Interviewer: The target is a peptidoglycan-binding protein from Clostridium manihotivorum: MTPQFVDWSTSASTIIARGGVIQKGDQGLSVRQVQIALNNYGHYGLSTDGIFGTATENAVRQFQFADPNIVQVDGIVGSESWNVLQNYL

The starting nanobody, numbered sequentially rather than by an antibody scheme, is: QVQLQESGGGLVQAGGSLRLSCAASGNPISSYDIGWYRQAPGKEREFVAAILRDGLILYADSVKGRFTISRDNAKNTVYLQMNSLKPEDTAVYYCASKDNGYWGQGTQVTVSS

Predicted starting complex, target first:
């Protein structure tokens, strides 16, 4: 997995269904969807620019720590995190 | 496996301050991500603040600017300094390590007007 993946056509749900993750260095539709969901979940105030930078990574870690159903706190959106976040699009 | 014990709760008037302590035993506290949660009667437990093992500090929006979390590795303790307390801060405060699911017994904070 590379930190410079740019993909404006593939949704977060599709990436997760394919066994992928959404993380720092990624750009595209899936990142924008993560940012929207994070803002709705916890009012983190992210730009929804589809650029997964440090601010987005920190918001993911904050979400992962805050949510009682999430075990892994690593700043990476995998199936565990997306299973919760998808409900906040 | 880490064991956590909260202390420092009490009754305080609005605008006052309290400092909560989360003392660890069994393992170095610096090896764990440590957080504070709180639960008021009839409400869901909510996140307050955390200090992660790599030093990243997180706060809930409702406490930013008023609460400060810190860690003293020599005392194996995480602290939550709570300033400018409001009646809505009234809750049982829990210290927790998410890595192994351990929660303390909680310490009551009551803020009167």
């Amino acid at each position: 997995m590379t930190p410079q993946f740019v993909d404006w056509s593939t949704s977060a749900s599709t990436i997760i269904a394919r066994g992928g993750v959404i993380q720092k260095g990624d750009q595209g539709l899936s990142v924008r969807q993560v940012q929207i969901a994070l803002n709705n979940y916890g009012h983190y105030g992210l730009s929804t620019d589809g650029i997964f930078g440090t601010a987005t990574e920190n918001a993911v870690r904050q979400f992962q720590f805050a949510d009682p159903n999430i075990v892994q706190v690593d700043g990476i959106v995998g199936s565990e995190s997306w299973n919760v976040l998808q409900n906040y699009l | 496996q880490v064991q956590l014990q909260e202390s420092g709760g009490g009754l305080v008037q609005a605008g006052g301050s309290l400092r909560l302590s989360c003392a660890a035993s069994g393992n170095p506290i610096s090896s764990y991500d440590i957080g504070w949660y709180r639960q008021a009667p009839g409400k869901e437990r909510e996140f307050v603040a955390a200090i992660l093992r790599d030093g990243l500090i997180l706060y809930a929006d409702s406490v930013k600017g008023r609460f400060t979390i810190s860690r003293d590795n020599a005392k194996n303790t995480v602290y939550l300094q709570m300033n400018s307390l409001k009646p809505e801060d009234t809750a049982v405060y829990y210290c927790a390590s998410k890595d192994n699911g351990y929660w303390g017994q909680g310490t009551q904070v009551t803020v009167s007007s």

Designer: Every structure and every effect on binding here is predicted by a model, not measured.

Interviewer: In what direction, if any, would L58N in the binder's CDR2 move binding?

Designer: The starting design has no reliable pose, so L58's contacts are unknown. The prediction moves upward. The asparagine rests against target Q62, perhaps suiting that polar neighbour better than leucine. This candidate becomes the parent sequence.

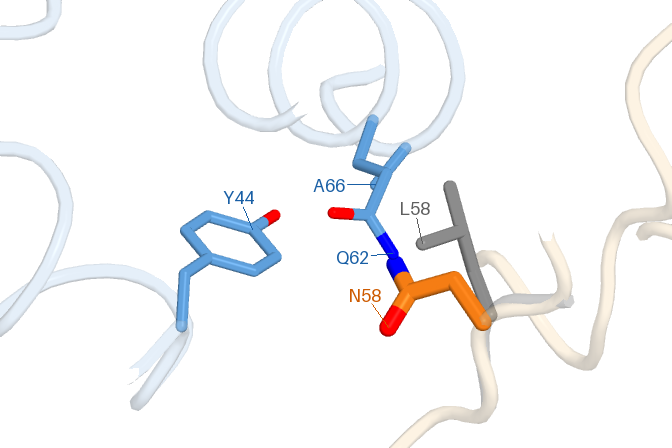
L58N near target Y44, Q62 and A66, with the old binder overlaid on the new pose, the old side chain gray, the new orange and target residues blue. Each close-up shows one of several predicted models, with close polar atoms joined by dashes; some don't hold up in repeat predictions, and the text doesn't count them.

Interviewer: Binder A50 touches target F65. Is A50V predicted to be the better binder?

Designer: No, predicted comparable, so A50 stays. Valine still meets F65. Binder L52 gains target N58, but binder D33 and L52 lose F65, and binder D54 loses its salt bridge to target R61.

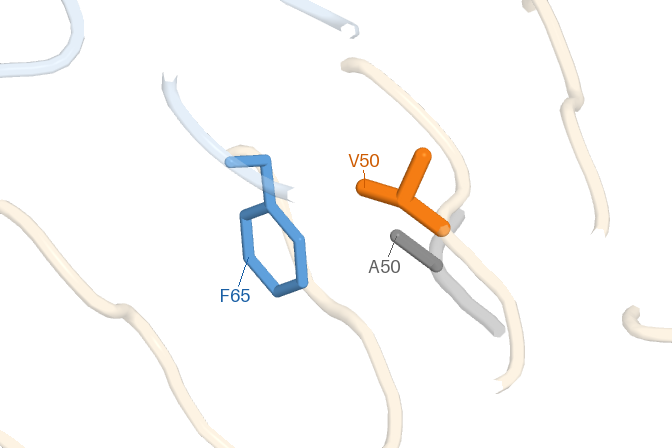
A50V beside target F65.

Interviewer: Binder L52, in CDR2, lies against target R61 and F65. Would ordering L52F give me a better binder?

Designer: Yes, a better one by prediction, and it carries forward. Phenylalanine keeps both contacts and adds target Q62. Its broad ring probably covers more of this helix.

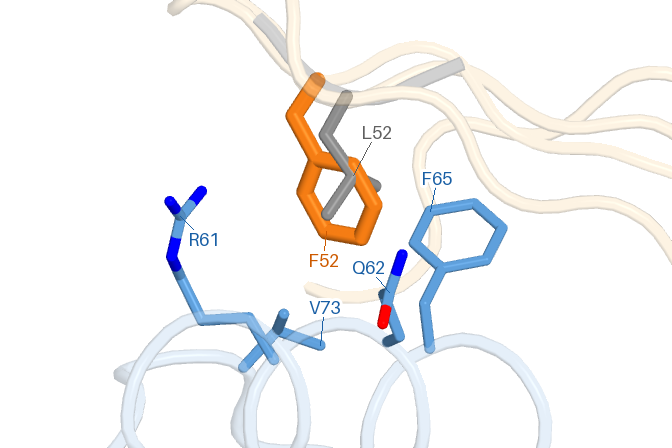
L52F with target R61, Q62 and F65.

Interviewer: Binder D33 touches target F65, and binder L56 touches target N58 and Q62. Which way would D33V/L56Q move binding?

Designer: Sharply downward in the model, with no dependable pose. The two substitutions' effects cannot be separated.

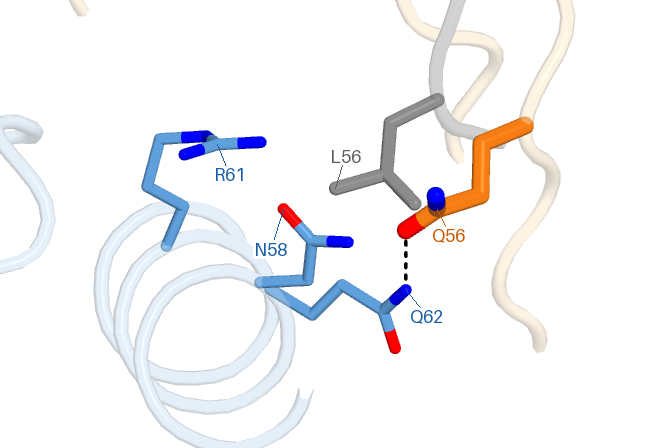
L56Q near target N58, R61 and Q62.

Interviewer: Binder G35, in CDR1, grazes target F65. Is G35I predicted to bind better?

Designer: No, predicted far worse, without a settled pose. Glycine has no side chain, so it may leave room that F65 needs.

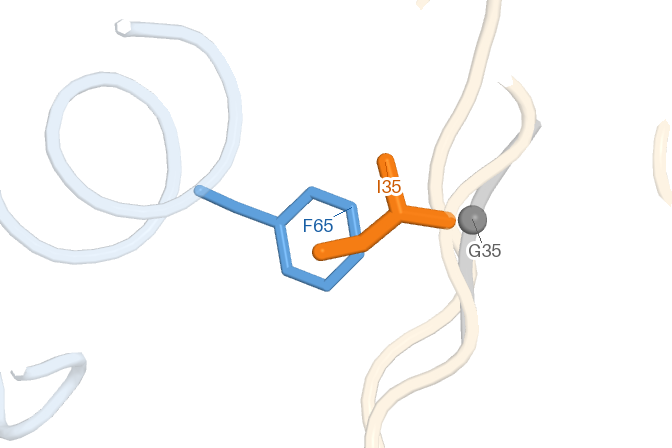
G35I overlaid on the earlier pose, beside target F65.

Interviewer: Would ordering L56H, changing the CDR2 leucine against target N58 and Q62, improve my binder?

Designer: No, expect a much worse one, which the model cannot place reliably. Leucine may fit against those side chains in a way a flat, polar ring cannot.

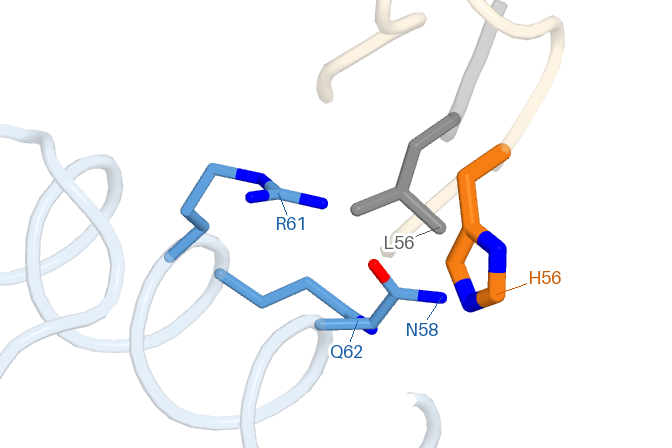
L56H near target N58, R61 and Q62.

Interviewer: A50G/F52L/L56H changes residues that together cover target N58, R61, Q62 and F65. Where would binding go?

Designer: Far downward, by prediction, with no clear pose. The candidate undoes the helpful phenylalanine and includes a histidine already harmful alone. Glycine's share is unknown.

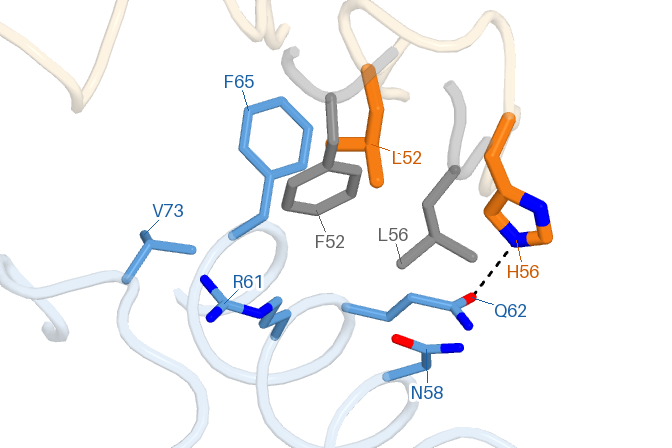
F52L and L56H with target N58, R61, Q62 and F65.

Interviewer: D33S/F52K/L56Y replaces side chains touching that same stretch. Is it predicted to be better?

Designer: No, predicted far worse, and its placement is uncertain. Lysine near target R61 could be repelled, though nothing isolates that effect.

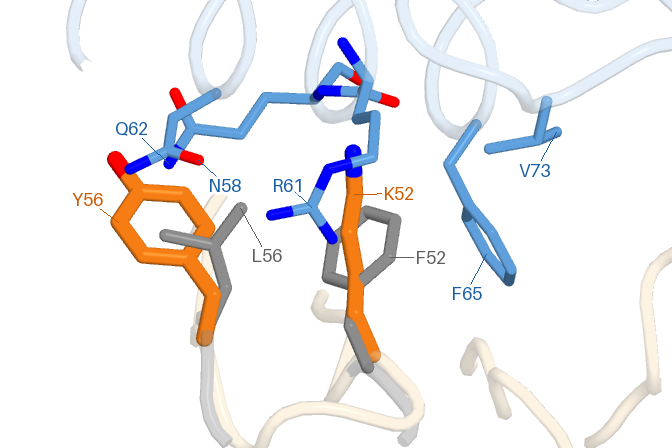
F52K and L56Y overlaid on the earlier pose, near target N58, R61, Q62 and F65.

Interviewer: Binder F52 spans target R61, Q62 and F65. Would ordering F52Q get me a better binder?

Designer: No, a much worse one in the model, lacking a trustworthy pose. A flexible amide probably cannot replace the ring's nonpolar surface.

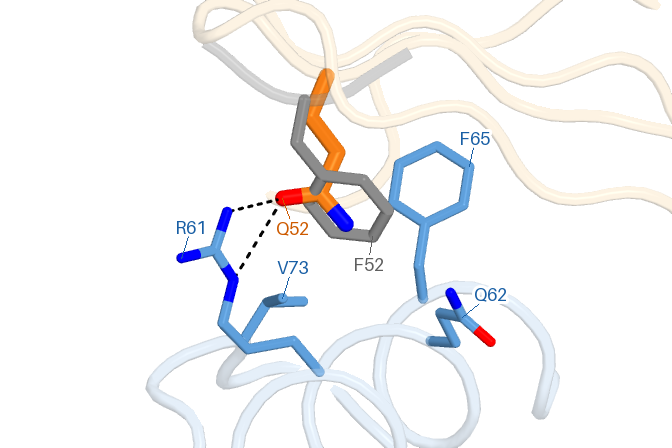
F52Q with target R61, Q62 and F65.

Interviewer: Binder N58 rests on target Q62. In what direction would N58Q move binding?

Designer: Steeply downward, as computed, leaving no convincing pose. The amide is the same but one carbon farther out, so geometry seems to matter beyond polarity.

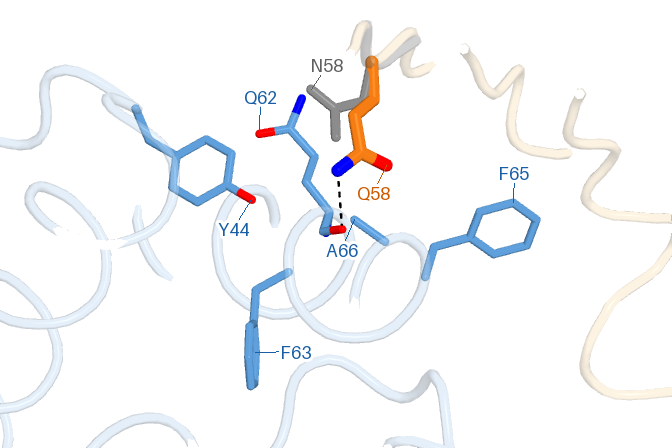
N58Q near target Y44, Q62 and A66.

Interviewer: Binder A50 meets target F65, and binder N58 meets target Q62. Is A50V/N58H the better predicted binder?

Designer: Yes, predicted better, and both join the parent sequence. Valine keeps F65, though binder D33 stops packing there. Histidine keeps Q62 and adds target Y44. That added contact may help, especially as A50V was neutral earlier, but histidine is never tested alone.

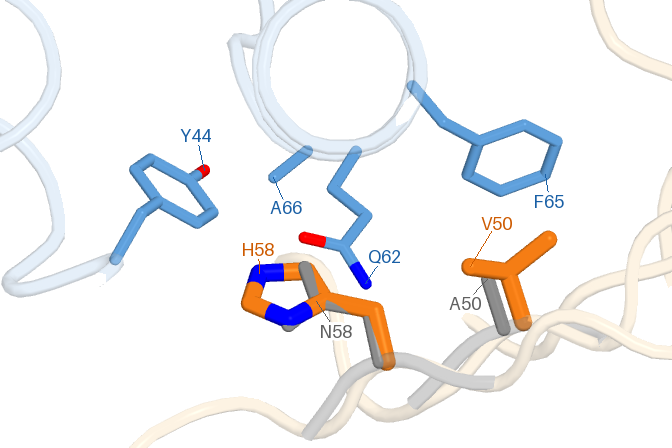
A50V/N58H with target Y44, Q62 and F65.

Interviewer: Binder V50, F52 and L56 line the target helix from N58 to F65. Would ordering V50I/F52Y/L56Y improve things?

Designer: No, expect a far worse binder, with no firm pose. All three side chains grow, so crowding is plausible.

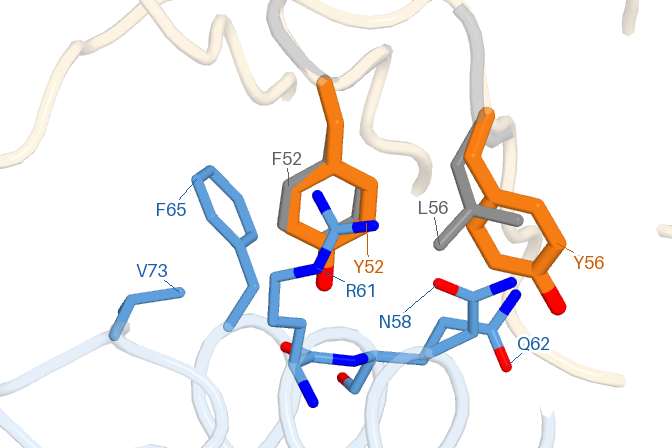
F52Y and L56Y overlaid on the earlier pose, near target N58, R61, Q62 and F65.

Interviewer: Binder N100, in CDR3, has no consistent target contact. Which way, if any, would N100D move binding?

Designer: Neither; predicted binding stays put, and N100 remains. Aspartate finds no steady partner either. Binder D33, D61 and K98 gain contacts with target F65, H43 and V73 respectively, without evident benefit.

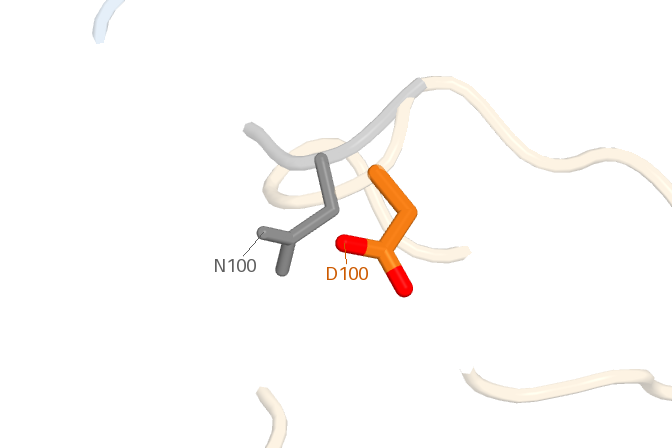
N100D, with no target residue close enough to draw.

Interviewer: Binder D33 grazes target F65 and V73, and binder I34 grazes F65. Binder K98 lies against F65 and hydrogen-bonds to the target backbone at Q64, F65, D67 and I70. Is D33M/I34M/K98R predicted to bind better?

Designer: No, predicted far worse. M33 presses on F65 and V73, but arginine keeps only the backbone bonds to F65 and I70. Target Q62 also loses its packing with binder L56 and its bond to binder L57's backbone. Extra bulk may shift the binder, though no single substitution can be blamed.

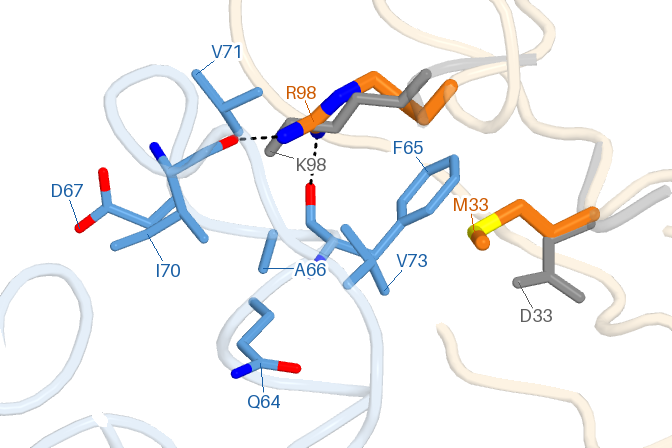
K98R and D33M with target Q64, F65, D67, I70 and V73.

Interviewer: Would ordering F52V, replacing the ring over target R61, Q62 and F65, give me a better binder?

Designer: No, a far worse one by prediction. Valine loses F65, probably being too short, and binder L56 and L57 lose Q62. R61 switches its salt bridge from binder D54 to D33 and meets binder R53, a like charge.

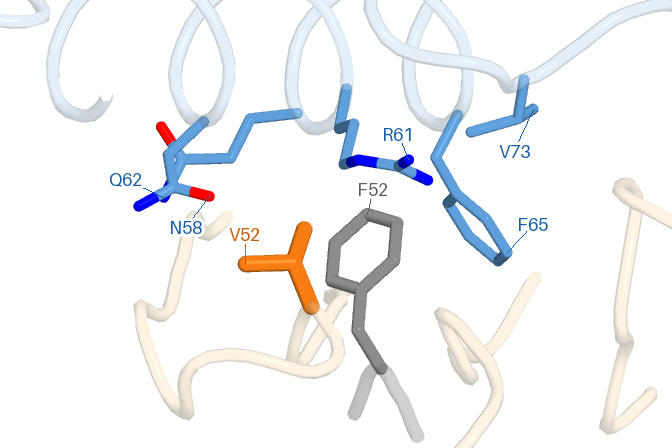
F52V with target R61, Q62 and F65.

Interviewer: Binder L56 sits against target N58 and Q62. Where would L56R take binding?

Designer: Far downward in the model. Arginine keeps only target N58, and binder D54's salt bridge and L57's backbone bond disappear. A positive charge near target R61 may add to the cost of losing leucine's shape.

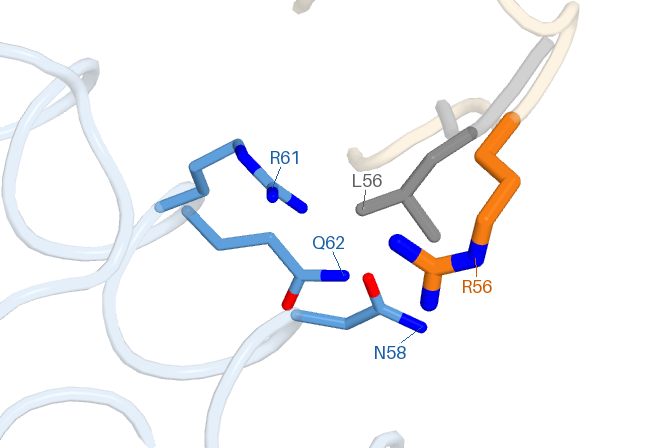
L56R near target N58, R61 and Q62.

Interviewer: Binder I34 brushes target F65, binder I57 bonds through its backbone to target Q62, and binder D99 skims target V71 and V73. Is I34V/I57L/D99S predicted to be better?

Designer: Yes, predicted better, and all three carry forward. V34 and L57 keep the old contacts, while S99 settles against V73. Removing a charge beside that nonpolar residue may help, but the credit belongs to the set.

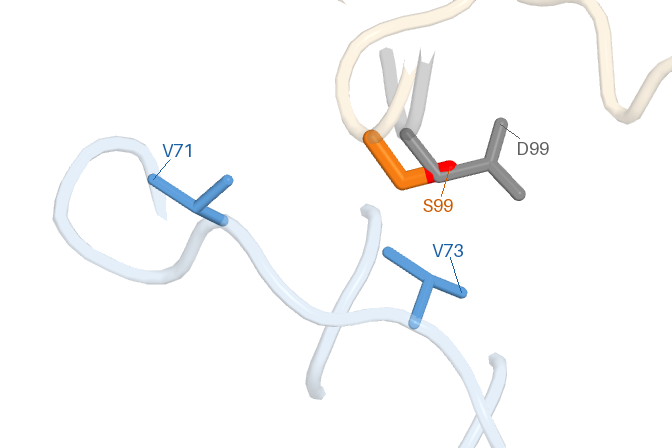
D99S beside target V71 and V73.

Interviewer: Binder K98, in CDR3, bonds to the target backbone and now touches target V73 as well as F65. Would ordering K98I improve my binder?

Designer: No, expect a much worse one, with no reliable pose. Isoleucine's side chain cannot donate hydrogen bonds, which probably removes an anchor.

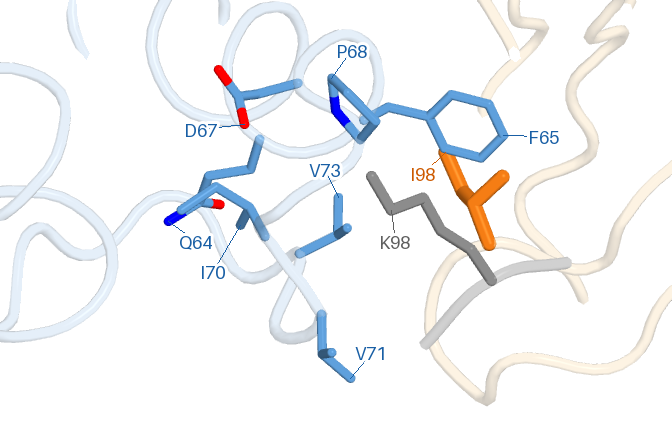
K98I overlaid on the earlier pose, near target Q64, F65, D67 and I70.

Interviewer: D33S/K98N changes that lysine and the aspartate grazing target F65 and V73. Which way would binding move?

Designer: Strongly downward, as predicted, with the pose unresolved. Asparagine is probably too short to replace lysine's bonds, though serine may also contribute.

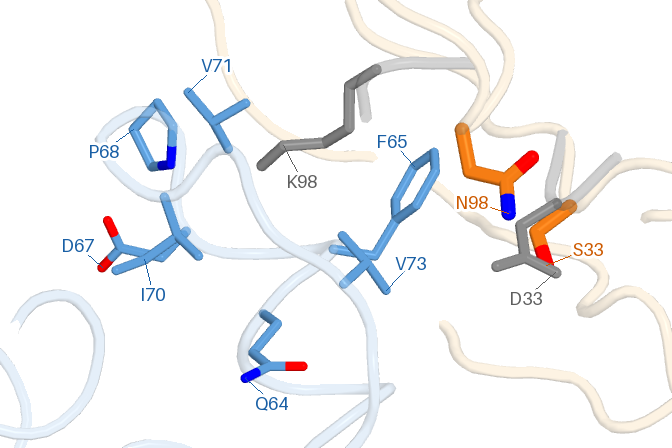
D33S/K98N overlaid on the earlier pose, near target Q64, F65, D67, I70 and V73.

Interviewer: Which candidate comes out best?

Designer: The one carrying I34V/A50V/L52F/I57L/L58H/D99S, predicted to bind far better than the start, with a confidently modelled interface: QVQLQESGGGLVQAGGSLRLSCAASGNPISSYDVGWYRQAPGKEREFVAVIFRDGLLHYADSVKGRFTISRDNAKNTVYLQMNSLKPEDTAVYYCASKSNGYWGQGTQVTVSS

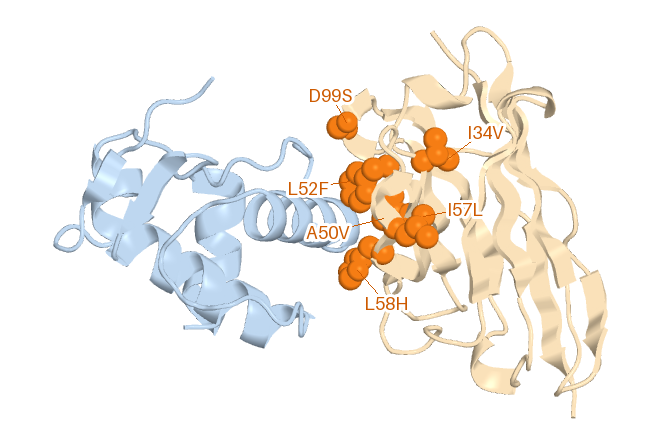
The final complex, with the target pale blue, the binder pale orange and side chains that differ from the start as orange spheres.

Interviewer: What does this target want from a binder?

Designer: The predictions favor surrounding target F65 with binder Y37, F47, V50, F52 and K98. Phenylalanine does best among the residues tried at 52. Lysine at 98 bonds to the target backbone where helix turns into loop, and framework Y37 bonds to it at F65 and A66.

Along the helix, they favor binder D54 paired with target R61, leucine at 56 against target N58 and Q62, and a backbone bond from binder 57 to Q62. At the edges, binder H58 hydrogen-bonds to target Y44, and small, uncharged binder S99 meets target V73.

On the binder, they disfavor bulk at 35, short or polar replacements at 52, histidine or arginine at 56, glutamine at 58, and giving up lysine at 98.